Q: The target is a bacterial plasmid stabilization protein: MSPRQIDVHPEAVAEARAAAQWYRERSALATDAFLAELDRAVERITENPEMYPRYVRGTRRYLLQRFPFYLVYREVSGKLEVVAIAHGRRKPGYWKRRIA

The starting binder is a nanobody, numbered sequentially along its chain: QVQLVESGGGLVQAGGSLRLSCAASERIDSLRETGWFRQAPGKEREFVAAIIRRIGLTDYADSVKGRFTISRDNNKNTISLQMNSLKPEDTAVYYCAASHRPNSYYRGSYYDHWGQGTQVTVSS

Computed backbone of the complex, before any changes:
């Protein structure tokens, strides 16, 4: 059984890139750990997309364990999409236009 | 085991555009890194662009930033390189490459699967 296909919104990719660059300026080990947690998050979401808490506007969120970020994702027409890779201090719902 | 086949090379005038494509024999979303390298006559092969990690982070050589865009299409199982504002210095054989290992910012990247290359020639 193949994992569900998942796409990552271009603005979410940009958020992950910015975060990785911030960590890279401080610690290479933290950078690699952050990226590995993102990979693991995508894997877990594709394996069990309904396991994580509901959020706003028909989305769900997955909190990273070691980093102050969460993934906002949804399912549309049988396909999964990561809408945001959000820092915990960002205004809730700032990404809403990505799904309007 | 992974086979990579490039296409889309050719002759183009300076300032023009060209789009390279790379077809993979395995699902590209299972490859941890995919990218493009190039080699001009008499020079060493150099990095051009890559997509790394499951979330699809992109990285570019300084010489191509702002002009080239790497992308992937999981449905078509292809990796593409859109090349705009081409210069004669971009003339080279372009190679598609892939790795099953994720990039490490302090240990670098390793690519163990390579295509045969496609020629890009940019005329003055």
């Amino acid at each position: 059984m193949s994992p569900r296909q998942i796409d990552v919104h271009p603005e979410a990719v940009a958020e992950a890139r910015a975060a990785a660059q911030w960590y890279r300026e401080r610690s290479a080990l933290a950078t690699d750990a952050f990226l590995a947690e993102l990979d693991r998050a995508v894997e877990r979401i594709t394996e069990n997309p309904e396991m994580y808490p509901r959020y706003v506007r028909g989305t769900r969120r997955y909190l990273l364990q070691r980093f102050p970020f969460y993934l906002v994702y949804r399912e549309v027409s049988g396909k999964l999409e990561v809408v945001a890779i959000a820092h915990g201090r960002r205004k809730p719902g700032y990404w809403k236009r990505r799904i309007a | 085991q992974v086979q990579l086949v490039e296409s889309g090379g050719g002759l183009v005038q300076a300032g023009g555009s060209l789009r390279l494509s790379c077809a993979a024999s395995e699902r590209i979303d299972s490859l941890r890194e995919t990218g493009w390298f190039r080699q001009a006559p008499g020079k060493e092969r150099e990095f051009v662009a890559a997509i790394i990690r499951r979330i699809g982070l992109t990285d570019y050589a300084d010489s191509v930033k702002g002009r080239f865009t790497i992308s992937r299409d999981n449905n078509k199982n292809t990796i593409s390189l859109q090349m705009n504002s081409l210069k004669p210095e971009d003339t080279a054989v372009y190679y598609c490459a892939a790795s099953h290992r994720p990039n490490s910012y302090y240990r670098g990247s390793y690519y163990d699967h390579w295509g045969q290359g496609t020629q890009v020639t940019v005329s003055s």

Where is the site?

A: It is mainly helical, running from target V13 through R17 and R24 to the stretch from T31 to E43, with strand residues Q5, I6 and V8 alongside. The structures are predicted, and each binding outcome is computed from them rather than measured. Each step changes the template, meaning the best design so far.

Q: Binder S104 hydrogen-bonds to target D32, and binder Y106 rests on target A28 and L29. After S to D at position 104 and Y to I at 106, how well does it bind?

A: Probably about as well, so the template stays. D104 puts like charge beside target D32, and I106 keeps only target L29. Binder Y105 gains a hydrogen bond to target R24 and packing on D32, which may compensate.

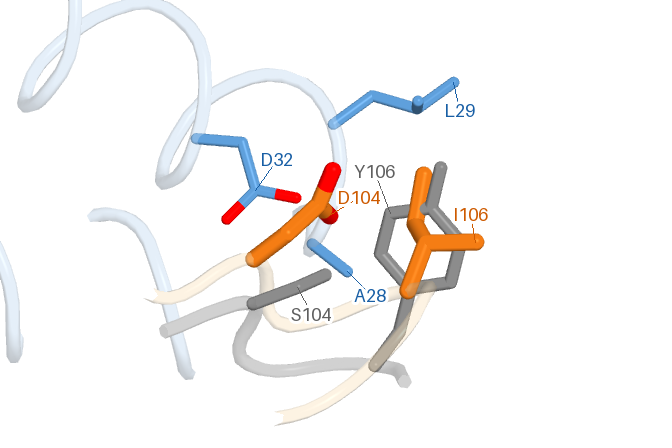
S to D at 104 and Y to I at 106 near target A28, L29 and D32, with old side chains gray, new ones orange and target residues blue. In every panel, a dashed line is a polar contact in that particular model; the description keeps to bonds found in a majority of the models.

Q: Assume I to K at position 55, N to L at 103 and S to L at 104. I55 packs against target L38, N103 has no steady partner, and S104 bonds to target D32. Is binding predicted to drop?

A: Yes, sharply, and no reliable pose emerges. Burying a charge against a leucine is a plausible cause, though the changes aren't separated.

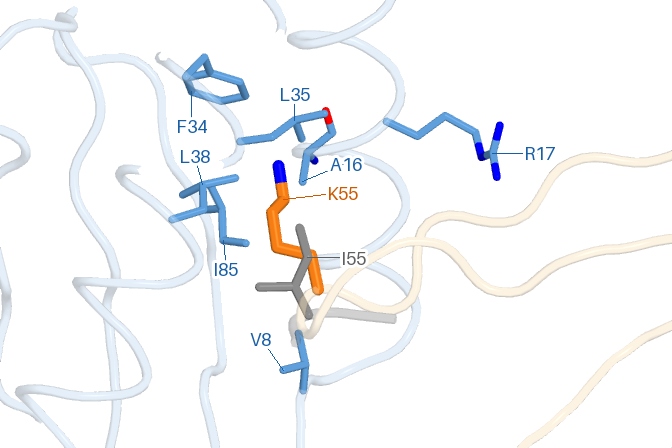
I to K at 55, overlaid on the template's pose, near target L35 and L38.

Q: Assess whether G to V at position 56 and Y to M at 106 damage binding. G56 grazes target V13, and Y106 lies on target A28 and L29.

A: They do; predicted binding suffers greatly, with no dependable pose. Since position 106 tolerated isoleucine, suspicion falls on 56, where the loop may need glycine's flexibility.

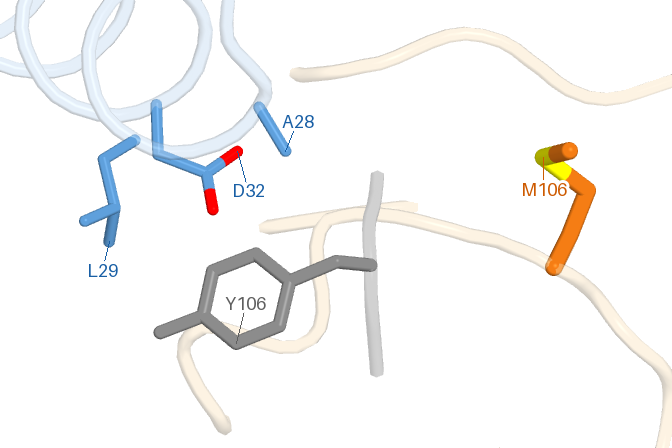
Y to M at 106, overlaid on the template's pose, near target A28, L29 and D32.

Q: T58 hydrogen-bonds to target R17, while D59 has no regular contact. Could T to R at position 58 and D to V at 59 cost some grip?

A: Yes, the predicted grip loosens and the placement becomes uncertain. An arginine facing target R17 would probably trade a hydrogen bond for repulsion.

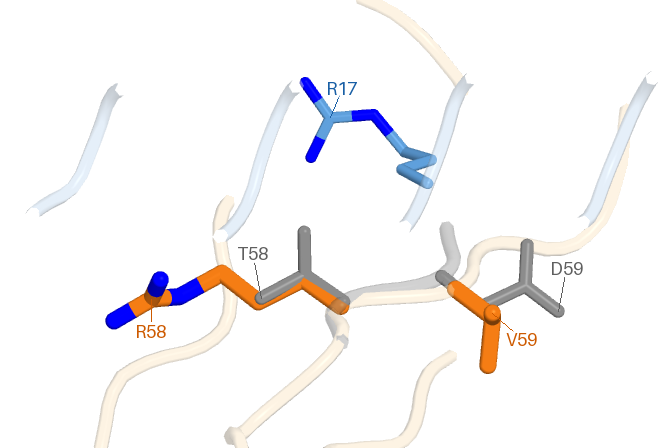
T to R at 58 and D to V at 59 near target R17.

Q: Binder R32 forms a salt bridge with target D39, and L57 packs on target A16 and R17. After R to T at position 32 and L to S at 57, how does it bind?

A: Probably far less well, with no trustworthy pose. Threonine cannot supply the charge, and serine offers little nonpolar surface; either could matter.

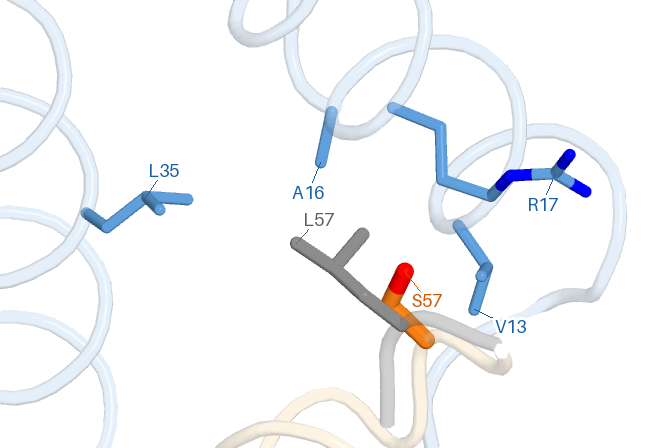
L to S at 57 near target V13, A16 and R17.

Q: Assume R to N at position 32, D to W at 59 and S to T at 104. R32 pairs with target D39, D59 has no steady partner, and S104 bonds to target D32. Is a drop predicted?

A: Yes, a large one, and the pose is unresolved. Losing the R32 charge is again a suspect, though the bulky tryptophan may contribute.

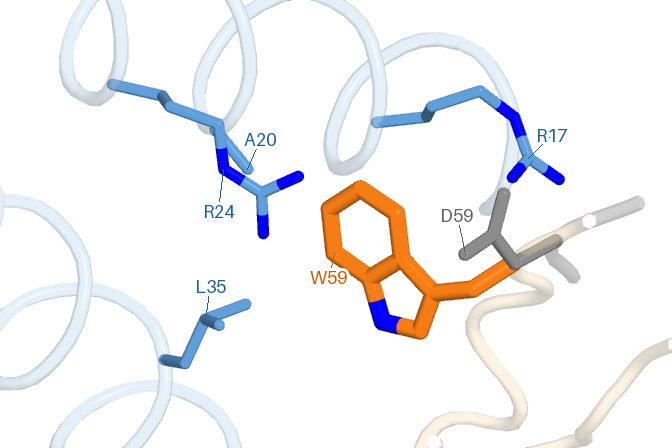
D to W at 59 near target R17, A20 and R24.

Q: Assess L to I at position 31, T to V at 34 and Y to D at 105. Only Y105 has steady contacts, packing on target R24 and L35 and bonding through its backbone to target D32. Is there damage?

A: There is; predicted binding suffers. Without a credible pose, the contacts cannot say which change is responsible.

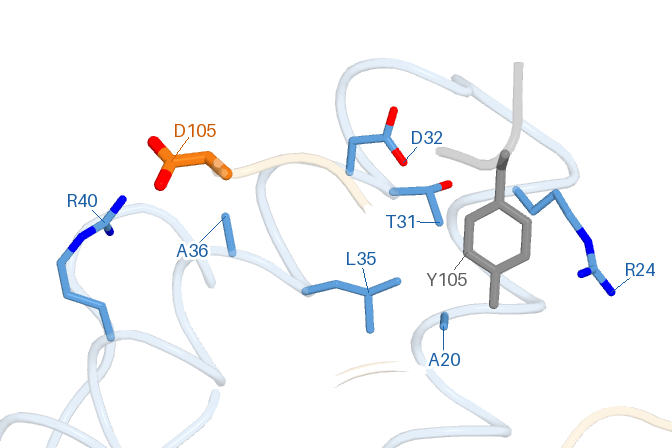
Y to D at 105, overlaid on the template's pose, near target R24, D32 and L35.

Q: R27 brushes target S2 and P3, I55 sits on target L38, and N103 has no lasting contact. Could R to Y at position 27, I to L at 55 and N to Y at 103 loosen the grip?

A: Yes, it is predicted to loosen, and no clear pose forms. Leucine preserves the nonpolar character, so the tyrosines may be the greater disturbance.

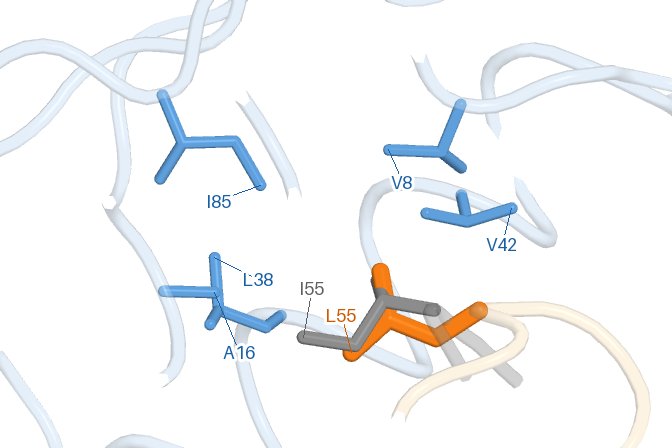
I to L at 55 near target A16, L38 and V42.

Q: S104 and the Y105 backbone bond to target D32, and the Y105 ring meets target R24 and L35. After S to R at position 104 and Y to F at 105, how does it bind?

A: Probably about as well, and the template stays. Neither new residue holds a steady contact, which suggests this part of CDR3 is not the main anchor.

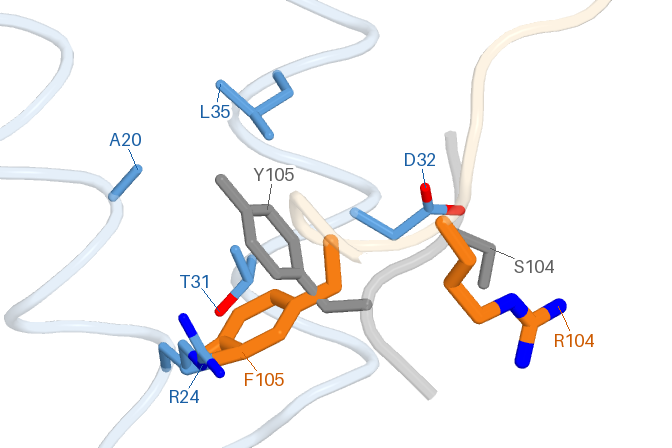
S to R at 104 and Y to F at 105 near target R24, D32 and L35.

Q: Assume R to K at position 32, N to F at 103 and Y to N at 105. R32 pairs with target D39, N103 has no steady partner, and Y105 touches target R24, D32 and L35. Is binding predicted to drop?

A: Yes, and the pose is unreliable. Lysine keeps the charge but lacks arginine's forked hydrogen-bonding group. That may matter, as may the bulk at 103.

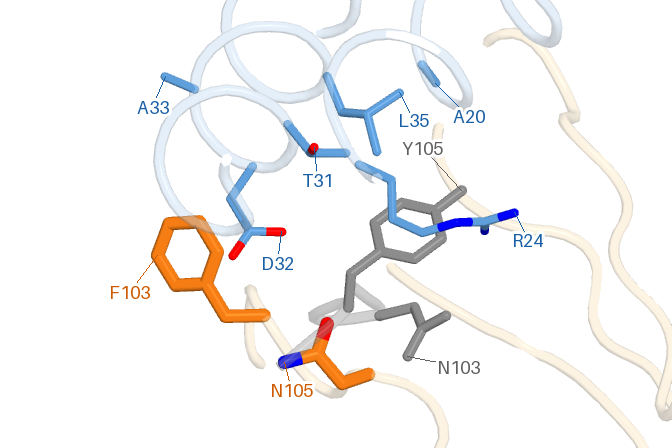
N to F at 103 and Y to N at 105 near target T31, D32 and L35.

Q: Assess whether I to T at position 28 and Y to N at 110 damage binding. Neither old residue steadily touches the target.

A: They don't; predicted binding improves, and this becomes the template. Neither new residue makes steady contact either, but the pose shifts. Binder R54 gains a salt bridge to target D39, while binder R53 loses its own, along with its packing. Binder I52 and P102 settle on target L35. The effect is presumably indirect, through loop shape.

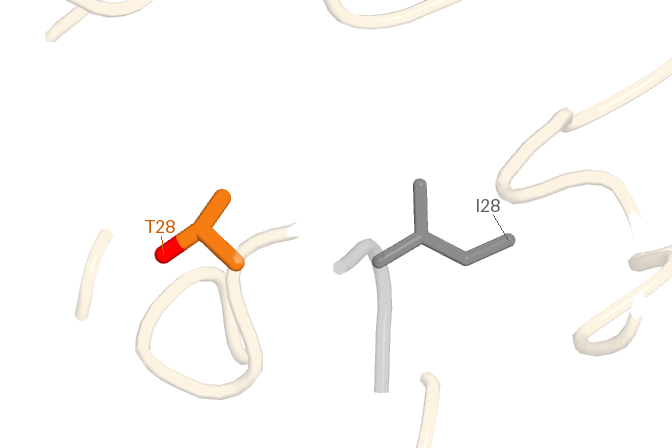
I to T at 28, with the two binders superposed and no target residue close enough to draw.

Q: T58 now bonds to target R17 through side chain and backbone, and P102 packs on target L35 and D39. Could T to S at position 58 and P to R at 102 cost some grip?

A: Yes, the predicted grip loosens greatly. The pose moves, and S58 only skims target R17. R102 packs on target A36 and pairs with D39, but binder R54 loses its bridge to D39 and its packing on target V42. The new arginine seems to displace an existing partner.

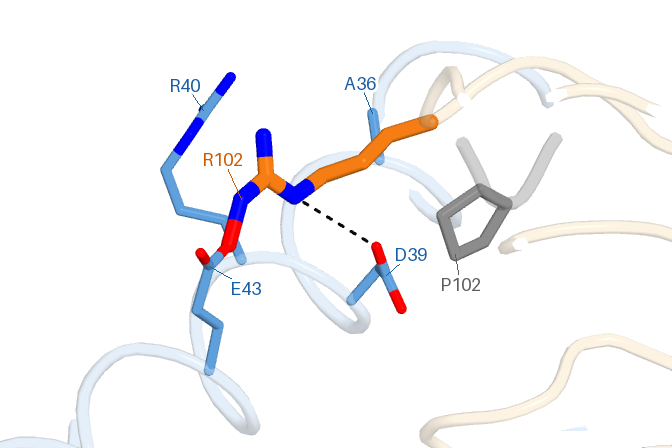
P to R at 102, with the two binders superposed, near target A36, D39 and E43.

Q: I55 leans on target L38, and T58 bonds to target R17. After I to P at position 55 and T to N at 58, how does it bind?

A: Probably far less well, with no convincing pose. Proline may distort CDR2, and asparagine may not reproduce threonine's bonding geometry.

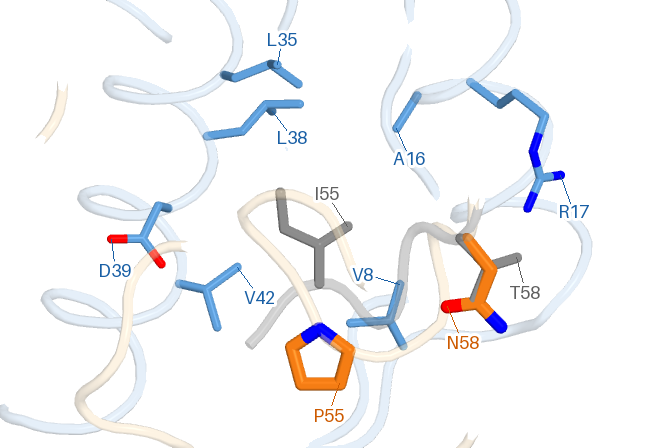
I to P at 55 and T to N at 58, overlaid on the template's pose, near target R17 and L38.

Q: Assume L to I at position 31 and G to P at 108, both without steady target contacts. Is binding predicted to drop?

A: No, it's predicted to rise, and both changes join the template. They stay off the target, while binder I55 adds packing on target D39. Proline may stiffen CDR3, but the contacts say little about the cause.

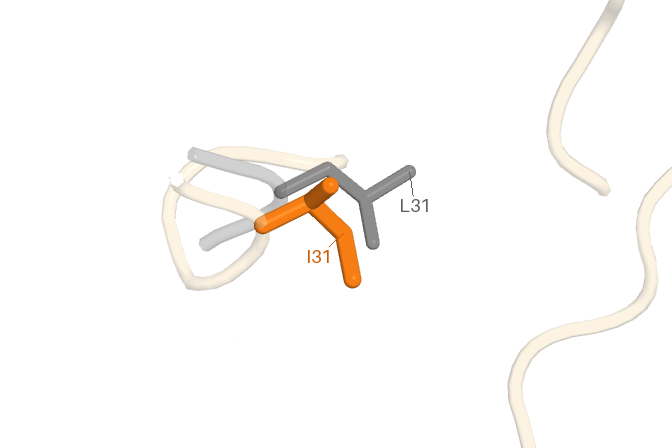
L to I at 31, with no target residue close enough to draw.

Q: Binder R32 and R54 each now bridge target D39 and E43. R32 also packs on D39, and R54 on target V42 and E43. Assess whether R to Y at position 32 and R to L at 54 damage binding.

A: They do; predicted binding suffers severely. Y32 bonds to the backbone of target L35 and A36, and L54 packs on target D39, V42 and E43. Binder T58 loses its backbone bond to target R17. The new neutral contacts apparently cannot replace the salt bridges.

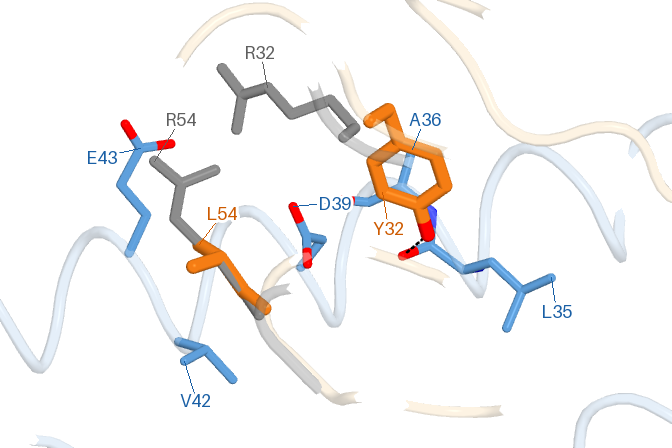
R to Y at 32 and R to L at 54 near target L35, D39, V42 and E43.

Q: Binder E33 has no steady partner, N103 grazes target D32 and L35, and Y105 now rests on target A28. Could E to Q at position 33, N to T at 103 and Y to D at 105 cost some grip?

A: No, the predicted grip tightens, and all three enter the template. Q33 and D105 hold no steady contact, T103 still only grazes, and binder S104 loses a backbone bond to target R24, so contacts don't explain the gain. Removing a negative charge next to binder R32 might help. Both I31 and D105 appeared in an earlier losing step, so that loss may reflect T to V at 34 or the different template.

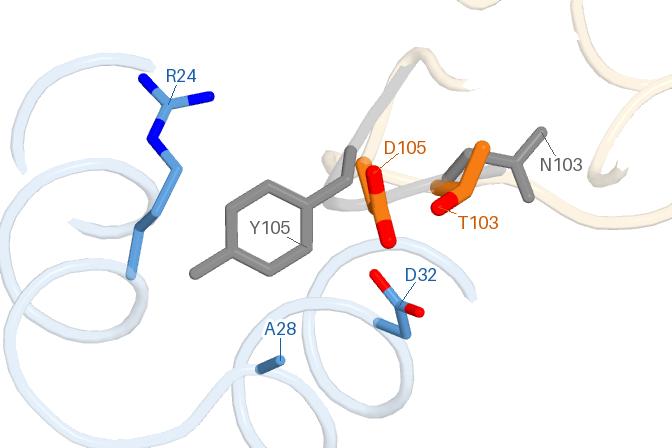
N to T at 103 and Y to D at 105 near target R24, A28 and D32.

Q: R54 bridges target D39 and E43 and packs on V42, while L57 lies against target R17. After R to S at position 54 and L to W at 57, how does it bind?

A: Probably far less well. S54 hydrogen-bonds to target D39 and still touches V42, and W57 covers target R17 and A20, but binder I55 comes off D39. The lost salt bridges are the likeliest cause, though tryptophan's bulk may contribute.

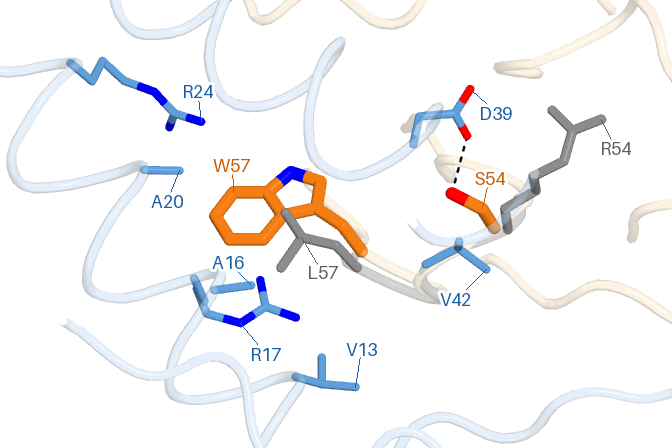
R to S at 54 and L to W at 57 near target R17, A20, D39 and V42.

Q: Assume I to L at position 55 and D to N at 59. I55 packs on target L38 and D39, and D59 now has a salt bridge with target R24. Is binding predicted to drop?

A: No, it's predicted to stay level, so the template stands. L55 keeps target L38, N59 has no steady contact, and binder L57 gains target V13. The bridge to R24 appears dispensable.

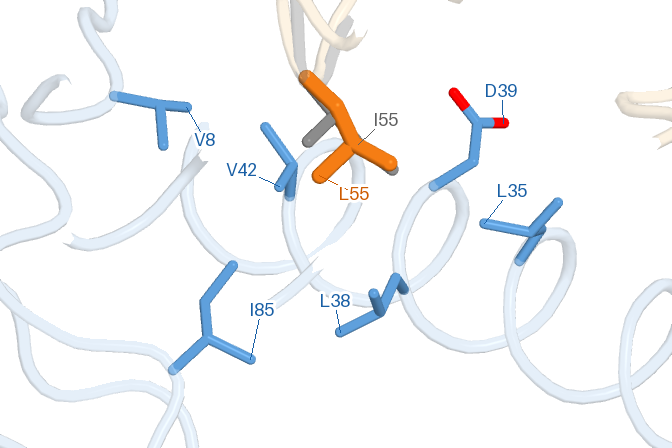
I to L at 55 near target L35, L38, D39 and V42.

Q: Which design is best overall?

A: The one carrying T28, I31, Q33, T103, D105, P108 and N110. It is predicted to bind far better than the start, with a confidently modelled interface: QVQLVESGGGLVQAGGSLRLSCAASERTDSIRQTGWFRQAPGKEREFVAAIIRRIGLTDYADSVKGRFTISRDNNKNTISLQMNSLKPEDTAVYYCAASHRPTSDYRPSNYDHWGQGTQVTVSS

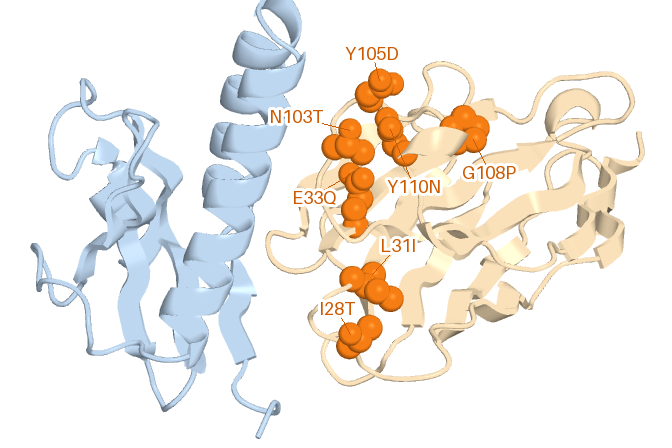
The final complex, with the target pale blue, the binder pale orange and side chains that differ from the start as orange spheres.

Q: What does this target want from a binder?

A: The predictions favor arginines at binder positions 32 and 54, facing target D39 and E43. They favor nonpolar packing from I52 and P102 on target L35, isoleucine or leucine at 55 on target L38, and L57 with hydrogen-bonding T58 at target R17. Binder S104 bonds to target D32 and D59 pairs with target R24, but both look more replaceable.

They disfavor losing either arginine, adding a competing one at 102, putting lysine or proline at 55, or replacing G56, L57 or T58. Those changes all came in combinations, so individual blame is inferred. The predicted gains come from keeping this core and changing loop residues that have little or no contact with the target.